# Nanobody mutations against a Streptomyces STAS domain protein

The target is a STAS domain-containing protein from Streptomyces. Its binding site combines a strand at the start of the chain shown with a neighbouring helix.

Target sequence: MLVLTGPVARDEVTGHCDDLRGLLEVTGLGIVIVDVAGLGPPGLWAVELLARLELTARRAGARIRLRNVGPALRALLDLVGLRFQLERQAEQGEPASGVEEAVQTADPAL

Starting nanobody: DVQLVESGGGLVQPGGSLRLSCAASGFTFSNYVTGWFRQAPGKEREFIGAISGAGGSTYYADSEQGRFTISRDNSKNTLYLQMNSLRPEDTAVYYCAKARSQYVVNTDPAFYNYWGQGTLVTVSS

Modelled complex:
């Protein structure tokens, strides 16, 4: 699991991608869980970071799956039209039918 | 050579407090994520928490319950773990570790390439 802490300056995005690439090289995972609870208040910087991380993962034959996406980040991702895989957090309280299916569509614009 | 040396372990009563230190050398301490793990007898090494190289961001395992605080002093190349409200189940060998990463925290021990020898913390009446 990879944990992000924010805020992230634009010139630090490449370093975050390098850290992800290093994780993938060591583990060989097809899916990396990315915990976003620590990013703080999201903005366009968070969108750029997550899009670059997903692109980095895809080029390595993998995907990221987001953990702990808060309402503000979810709304921002929806506004810009980016979709990521989400890790399910509630083991018992979620309905059996398709409550999060739209959010789980994996189709980032980048 | 990279070295990490823990100190400050010992015997403490339940409800007590203890501060662990980790002296780092052989790398640019301020550039790397460092963290704390513990290993109780018969258990796997458990992630406690980590701190960014610059010291601005901390991350704690969900099980930690807010009793532990990680800090660093880059002028002294030292990582700290302040433990409060200690319980018998906190009895373990405590390790500091250097991550491979500069920015991102990973909770998997495999992503930490250098480890200290550990310091024993025993919480008992």
């Amino acid at each position: 699991m990879l944990v992000l802490t924010g805020p992230v300056a634009r010139d630090e995005v490449t370093g975050h991608c390098d850290d992800l690439r290093g994780l993938l090289e060591v583990t060989g995972l097809g899916i990396v869980i990315v915990d976003v609870a620590g990013l703080g208040p999201p903005g366009l910087w968070a969108v750029e970071l997550l899009a670059r991380l997903e692109l980095t993962a895809r080029r390595a034959g993998a995907r990221i799956r987001l953990r702990n996406v808060g309402p503000a980040l979810r709304a921002l991702l929806d506004l810009v039209g980016l979709r990521f895989q989400l890790e399910r957090q509630a083991e018992q309280g979620e309905p059996a039918s398709g409550v999060e299916e739209a959010v789980q569509t994996a189709d980032p614009a980048l | 050579d990279v070295q990490l040396v823990e100190s400050g372990g010992g015997l403490v009563q339940p409800g007590g407090s203890l501060r662990l230190s980790c002296a780092a050398s052989g790398f640019t301490f301020s550039n790397y994520v460092t963290g704390w793990f513990r290993q109780a007898p018969g258990k796997e090494r458990e992630f406690i928490g980590a701190i960014s190289g610059a010291g601005g961001s901390t991350y704690y395992a969900d099980s930690e319950q807010g009793r532990f605080t990680i800090s660093r002093d880059n002028s002294k190349n030292t990582l700290y773990l302040q433990m409060n409200s200690l319980r018998p189940e906190d009895t373990a060998v405590y390790y500091c570790a250097k991550a491979r990463s500069q920015y991102v925290v990973n909770t998997d021990p495999a992503f930490y390439n250098y480890w200290g020898q550990g310091t024993l913390v025993t919480v008992s009446s």

The target's strand runs from Leu2 to Leu4, flanked by Met1 and Thr5, and its helical surface spans Glu12 to Thr27. Numbering is sequential along each chain and follows no antibody scheme.

All structures and binding outcomes here are computed, not measured. Each mutant is compared with the reference, the best design so far.

## Where strand meets helix

Problem: Binder Val104, in CDR3, touches target Leu2, His16 and Asp19. Would dropping V104I from the panel mean missing a better binder?

Solution: Yes, it is predicted to bind far better and becomes the reference. Ile104 keeps those contacts and a backbone hydrogen bond to Asp19, and also reaches target Leu4 and Leu20. Binder Thr107 gains a backbone hydrogen bond with target Met1. The extra carbon probably fills hydrophobic space between strand and helix.

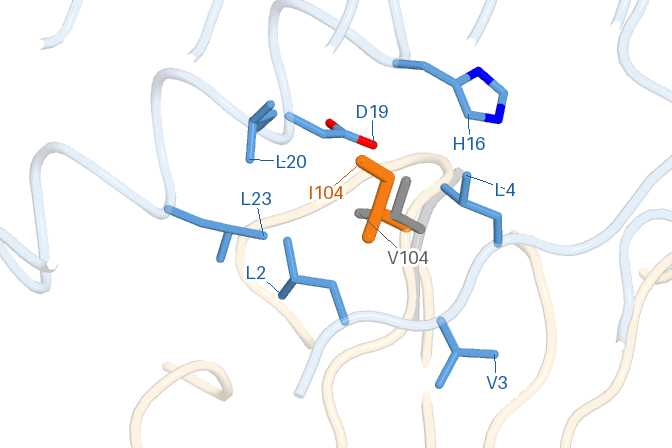
V104I, with the old side chain gray, the new one orange, and target residues including Leu4, Asp19 and Leu20 blue. Throughout, dashed lines are the polar contacts of just the one model drawn; some don't hold up in repeat predictions, and the text doesn't count them.

Problem: Binder Tyr59, in CDR2, rests on target Val3. Should Y59I be avoided?

Solution: Yes, predicted binding drops sharply. Ile59 touches target Val3 and Thr5, but binder Ile104 loses target Leu20. A branched side chain may cover the strand less well than a flat ring.

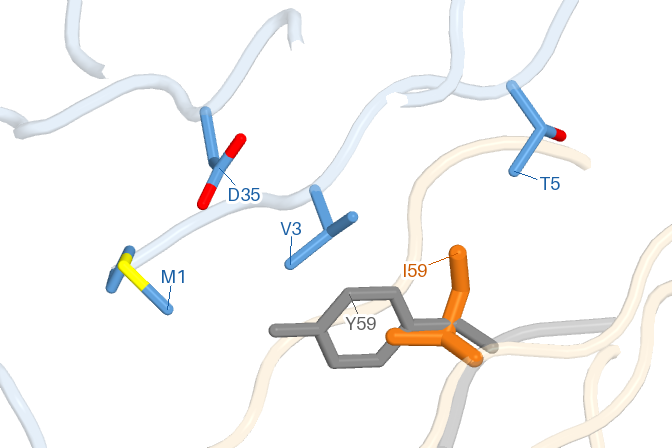
Y59I beside target Val3 and Thr5.

## The aromatic contacts

Problem: Binder Phe111, in CDR3, lies against target Leu23 and Thr27. If I introduce F111E, does binding go down?

Solution: Yes, it is predicted to fall steeply. Glu111 cannot be placed reliably, but a charged group likely suits this largely nonpolar patch poorly.

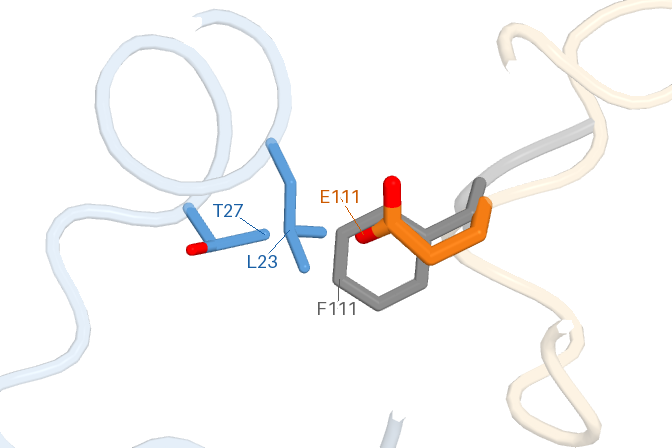
F111E near target Leu23 and Thr27.

Problem: Binder Tyr103, in CDR3, covers target Glu12, Gly15, His16 and Asp19, and its backbone hydrogen-bonds to Asp19. True or false: Y103H weakens binding.

Solution: True, modelled binding is much weaker. His103 keeps these contacts, and binder Tyr59 and Thr107 gain contacts with target Met1. However, binder Ser57 loses its hydrogen bond to target Thr5, and Ile104 loses target Leu20. The smaller ring may cover less of the surface that Gly15, having no side chain, leaves open.

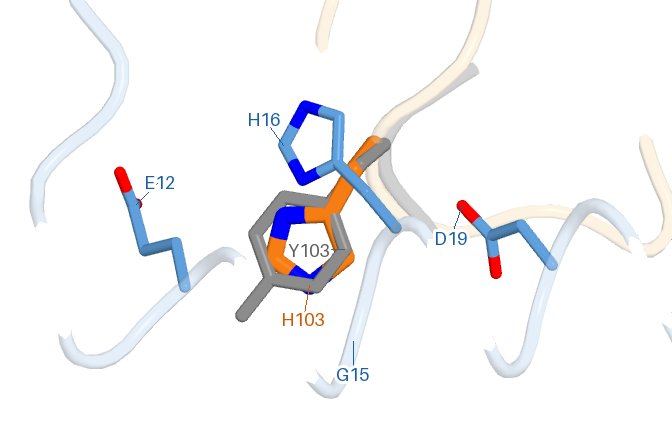
Y103H with target Glu12, Gly15, His16 and Asp19.

Problem: Does Y103L, which replaces the same helix-covering ring with leucine, give better affinity than the reference has?

Solution: No, predicted affinity is far poorer. The mutant's geometry is uncertain, so a need for a broad, flat side chain is only an inference.

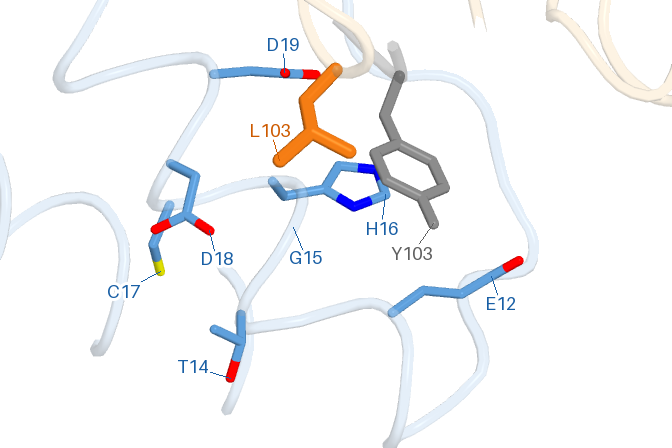
Y103L laid onto the earlier design's pose, near target Gly15, His16 and Asp19.

## Along the target's strand

Problem: Y59W enlarges the binder ring that sits on target Val3. Claim: this mutant binds better than the reference. Agree or disagree?

Solution: Disagree; it is predicted to bind far worse, and no dependable arrangement emerges. Since isoleucine also loses, tyrosine's particular size or its hydroxyl may matter.

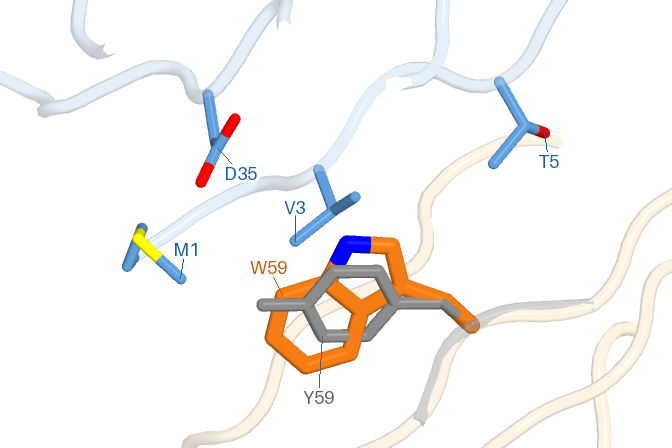
Y59W laid onto the earlier design's pose, near target Val3 and Thr5.

Problem: Binder Asn106, in CDR3, contacts target Leu2. If I leave out N106D, am I missing a better binder?

Solution: No, computed binding declines greatly. The placement of Asp106 is unresolved. Aspartate is close to asparagine in shape, so its charge beside a leucine is the likely problem.

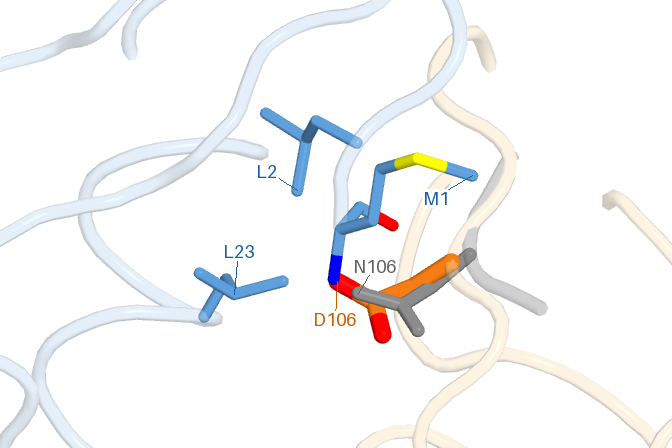
N106D with target Met1, Leu2 and Leu23.

Problem: N106L puts a hydrophobic side chain in place of that asparagine beside target Leu2. Should it be avoided?

Solution: Yes, expected binding is much lower, again without a trustworthy pose. Matching a hydrophobic neighbour is apparently not enough, and leucine may be too bulky.

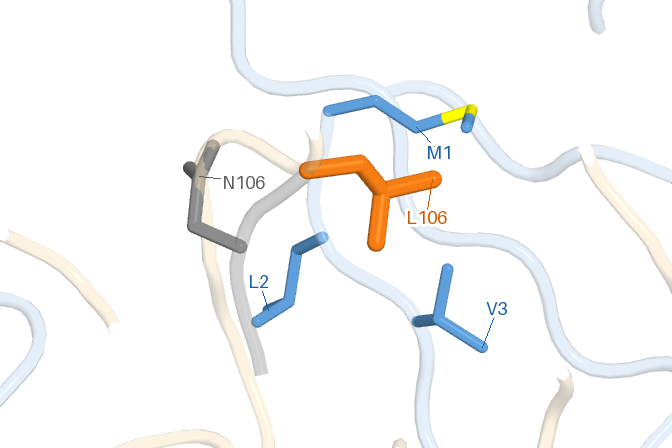
N106L beside target Met1, Leu2 and Val3.

Problem: If I shorten the same Leu2-contacting side chain with N106S, does binding go down?

Solution: No, predicted binding goes up, and N106S joins V104I in the reference. Ser106 only grazes target Met1 and Leu2, while binder Phe111 now reaches Leu2. A small, neutral residue may let the loop settle closer, which fits the aspartate and leucine results too.

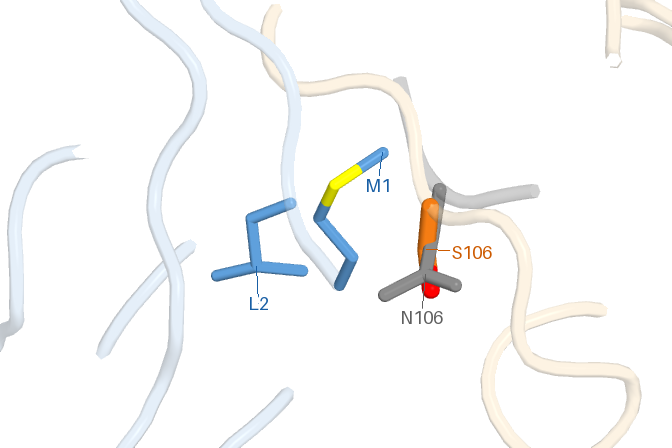
N106S beside target Met1 and Leu2.

## The CDR3 loop and the helix

Problem: Binder Gln102 hydrogen-bonds to target Asp19 through its backbone. True or false: Q102W makes a weaker binder.

Solution: True, it is far weaker in the prediction. Trp102 has no well-defined placement. Its bulk may disturb the loop shape that presents the backbone to Asp19.

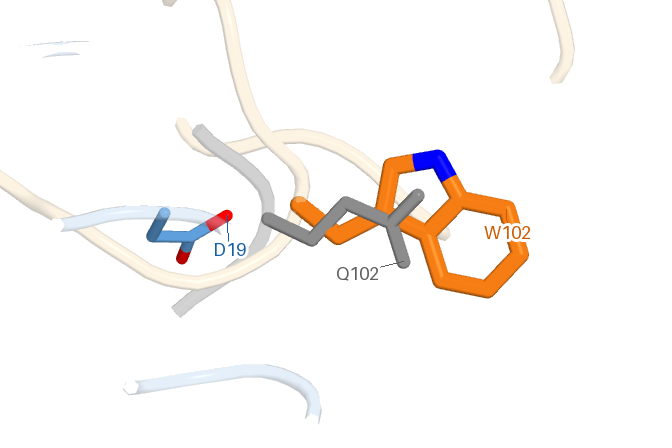
Q102W laid onto the earlier design's pose, near target Asp19.

Problem: Binder Ala110 makes no consistent contact with the target. Does A110P improve affinity over the reference?

Solution: Yes, predicted affinity improves, and the mutation is carried forward. Pro110 has no lasting target contact either, but binder Asp108 gains a hydrogen bond to the backbone of target Met1. Proline restricts backbone motion and may hold CDR3 in its binding shape.

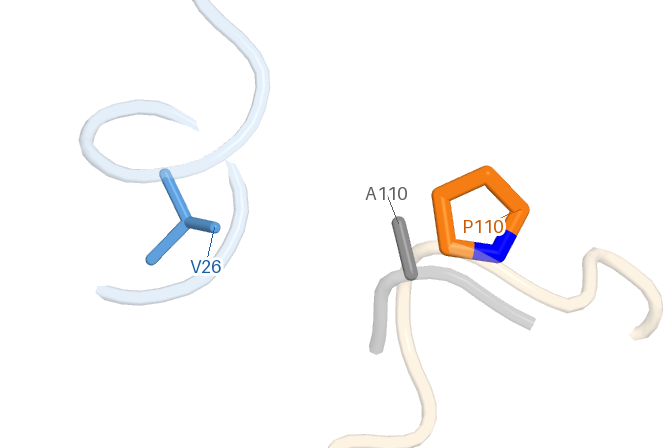
A110P shown with target Val26.

Problem: In this updated reference, binder Tyr103 still touches target Glu12, Gly15, His16 and Asp19. Claim: Y103L gives a better binder here. Agree or disagree?

Solution: Disagree; modelled binding is again far worse. Leu103 keeps Gly15, His16 and the backbone hydrogen bond, but no longer packs against Glu12 or Asp19. Leucine seems unable to span the helix as tyrosine does.

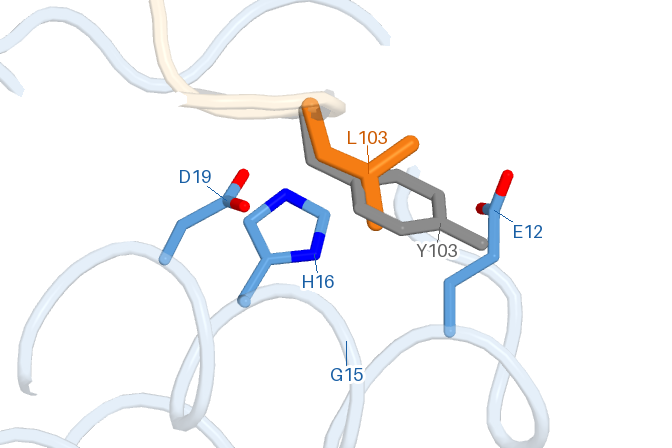
Y103L with target Glu12, Gly15, His16 and Asp19.

Problem: Y103H puts histidine against that same stretch of helix, now with Ser106 and Pro110 in the binder. Would skipping it mean missing a better binder?

Solution: No, predicted binding declines. His103 retains the other contacts but loses target Glu12. Both replacements lose in both backgrounds, suggesting that tyrosine's long aromatic side chain matters.

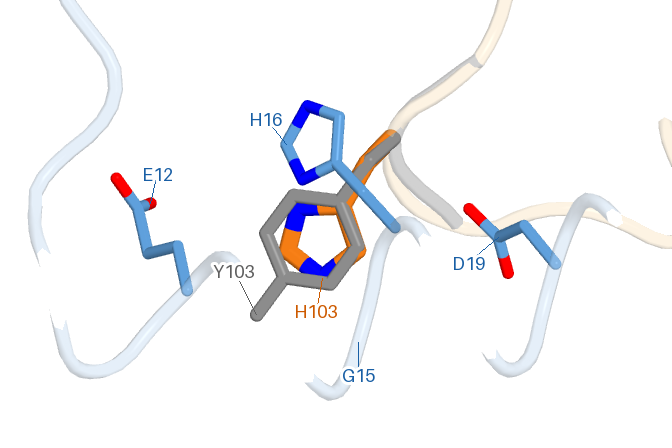
Y103H beside target Glu12, Gly15, His16 and Asp19.

## Toward the helix's C-terminal end

Problem: Binder Arg100, in CDR3, leans on target Leu23 and Val26. Should R100K be avoided?

Solution: Yes, computed binding drops heavily. Lys100 keeps no stable hold on the target, although binder Ile104 picks up Leu23. The charge is unchanged, so arginine's reach and flat guanidinium group probably supply the packing.

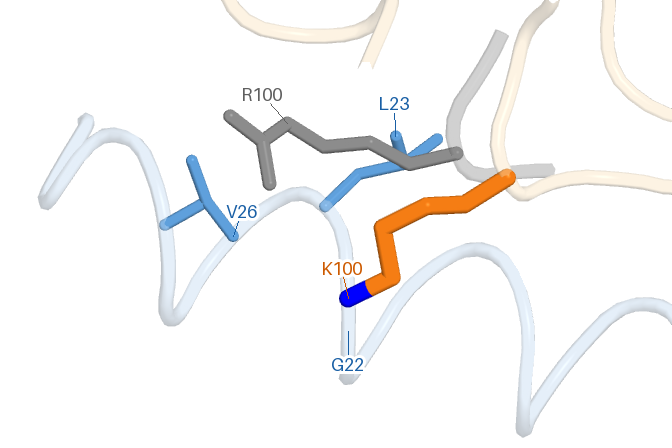
R100K near target Gly22, Leu23 and Val26.

Problem: Binder Ser101, in CDR3, sits against target Asp19. If I introduce S101K, does binding go down?

Solution: Yes, a large drop is predicted, and the bound arrangement is unclear. Lysine could in principle pair with aspartate, but here it may crowd the backbone hydrogen bonds around Asp19.

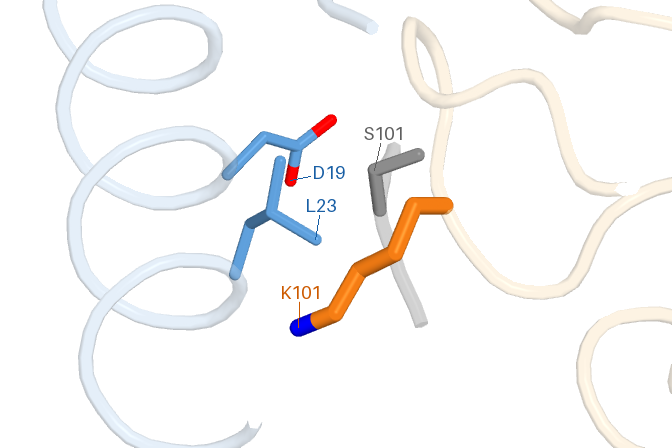
S101K near target Asp19 and Leu23.

Problem: Binder Phe111 now bridges target Leu2, Leu23 and Thr27. True or false: F111I weakens binding.

Solution: True, it is predicted to be weaker. Ile111 holds only Leu23. It remains hydrophobic but appears too short to link strand and helix.

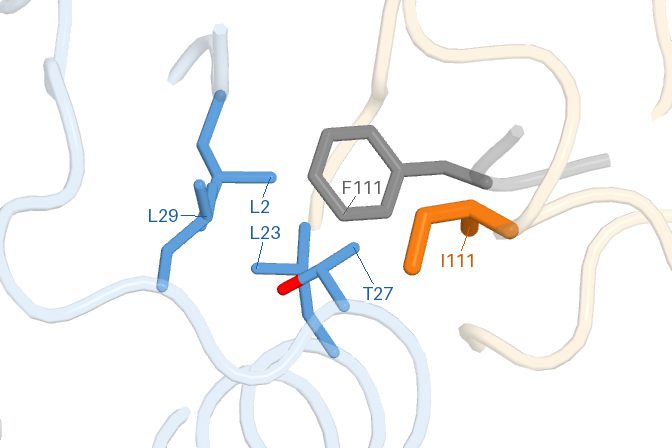
F111I with target Leu2, Leu23, Thr27 and Leu29.

Problem: Binder Asn113, late in CDR3, has no regular partner on the target. Does N113Y give better affinity than the reference has?

Solution: No, expected affinity is poorer. Tyr113 reaches target Val26, and binder Ile104 adds target Leu23. These gains do not explain the decline.

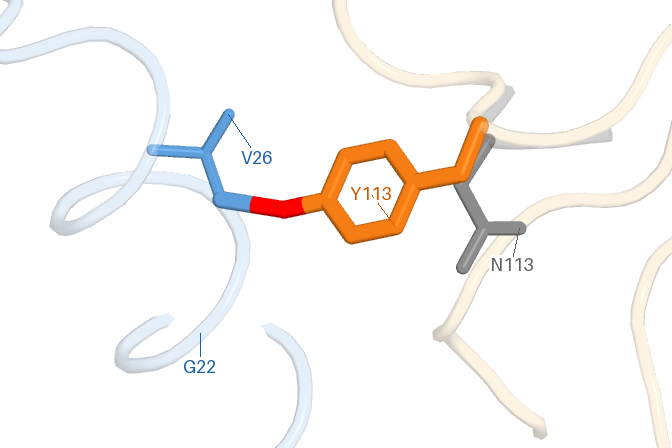
N113Y near target Gly22 and Val26.

## The whole interface

The best design in the series carries V104I, N106S and A110P. It is predicted to bind far better than the start, with a confidently modelled interface.

Final nanobody: DVQLVESGGGLVQPGGSLRLSCAASGFTFSNYVTGWFRQAPGKEREFIGAISGAGGSTYYADSEQGRFTISRDNSKNTLYLQMNSLRPEDTAVYYCAKARSQYIVSTDPPFYNYWGQGTLVTVSS

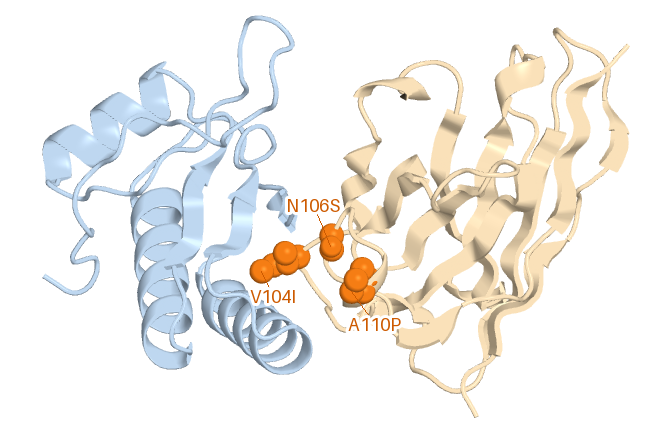
The final complex, with the target pale blue, the binder pale orange and the side chains changed by V104I, N106S and A110P as orange spheres.

The predictions favor a CDR3 that grips both helix and strand. The backbone of binder residues 102 to 104 hydrogen-bonds to target Asp19, binder Val105 pairs with target Val3, and binder residues 106 to 108 bond to the backbone of target Met1.

Among the binder side chains tried, they favor hydrophobic isoleucine at 104 among the target's leucines, tyrosine at 103 across the helix, phenylalanine at 111 between helix and strand, arginine at 100 on the helix, and tyrosine at 59 on the strand. Small serines suit 101 and 106, and proline at 110 may steady the loop.

They argue against negative charge at 106 or 111, larger side chains at 59, 101, 102 or 113, leucine at 106, and smaller substitutes for Arg100 or the aromatic contacts. An added contact does not by itself mean better predicted binding.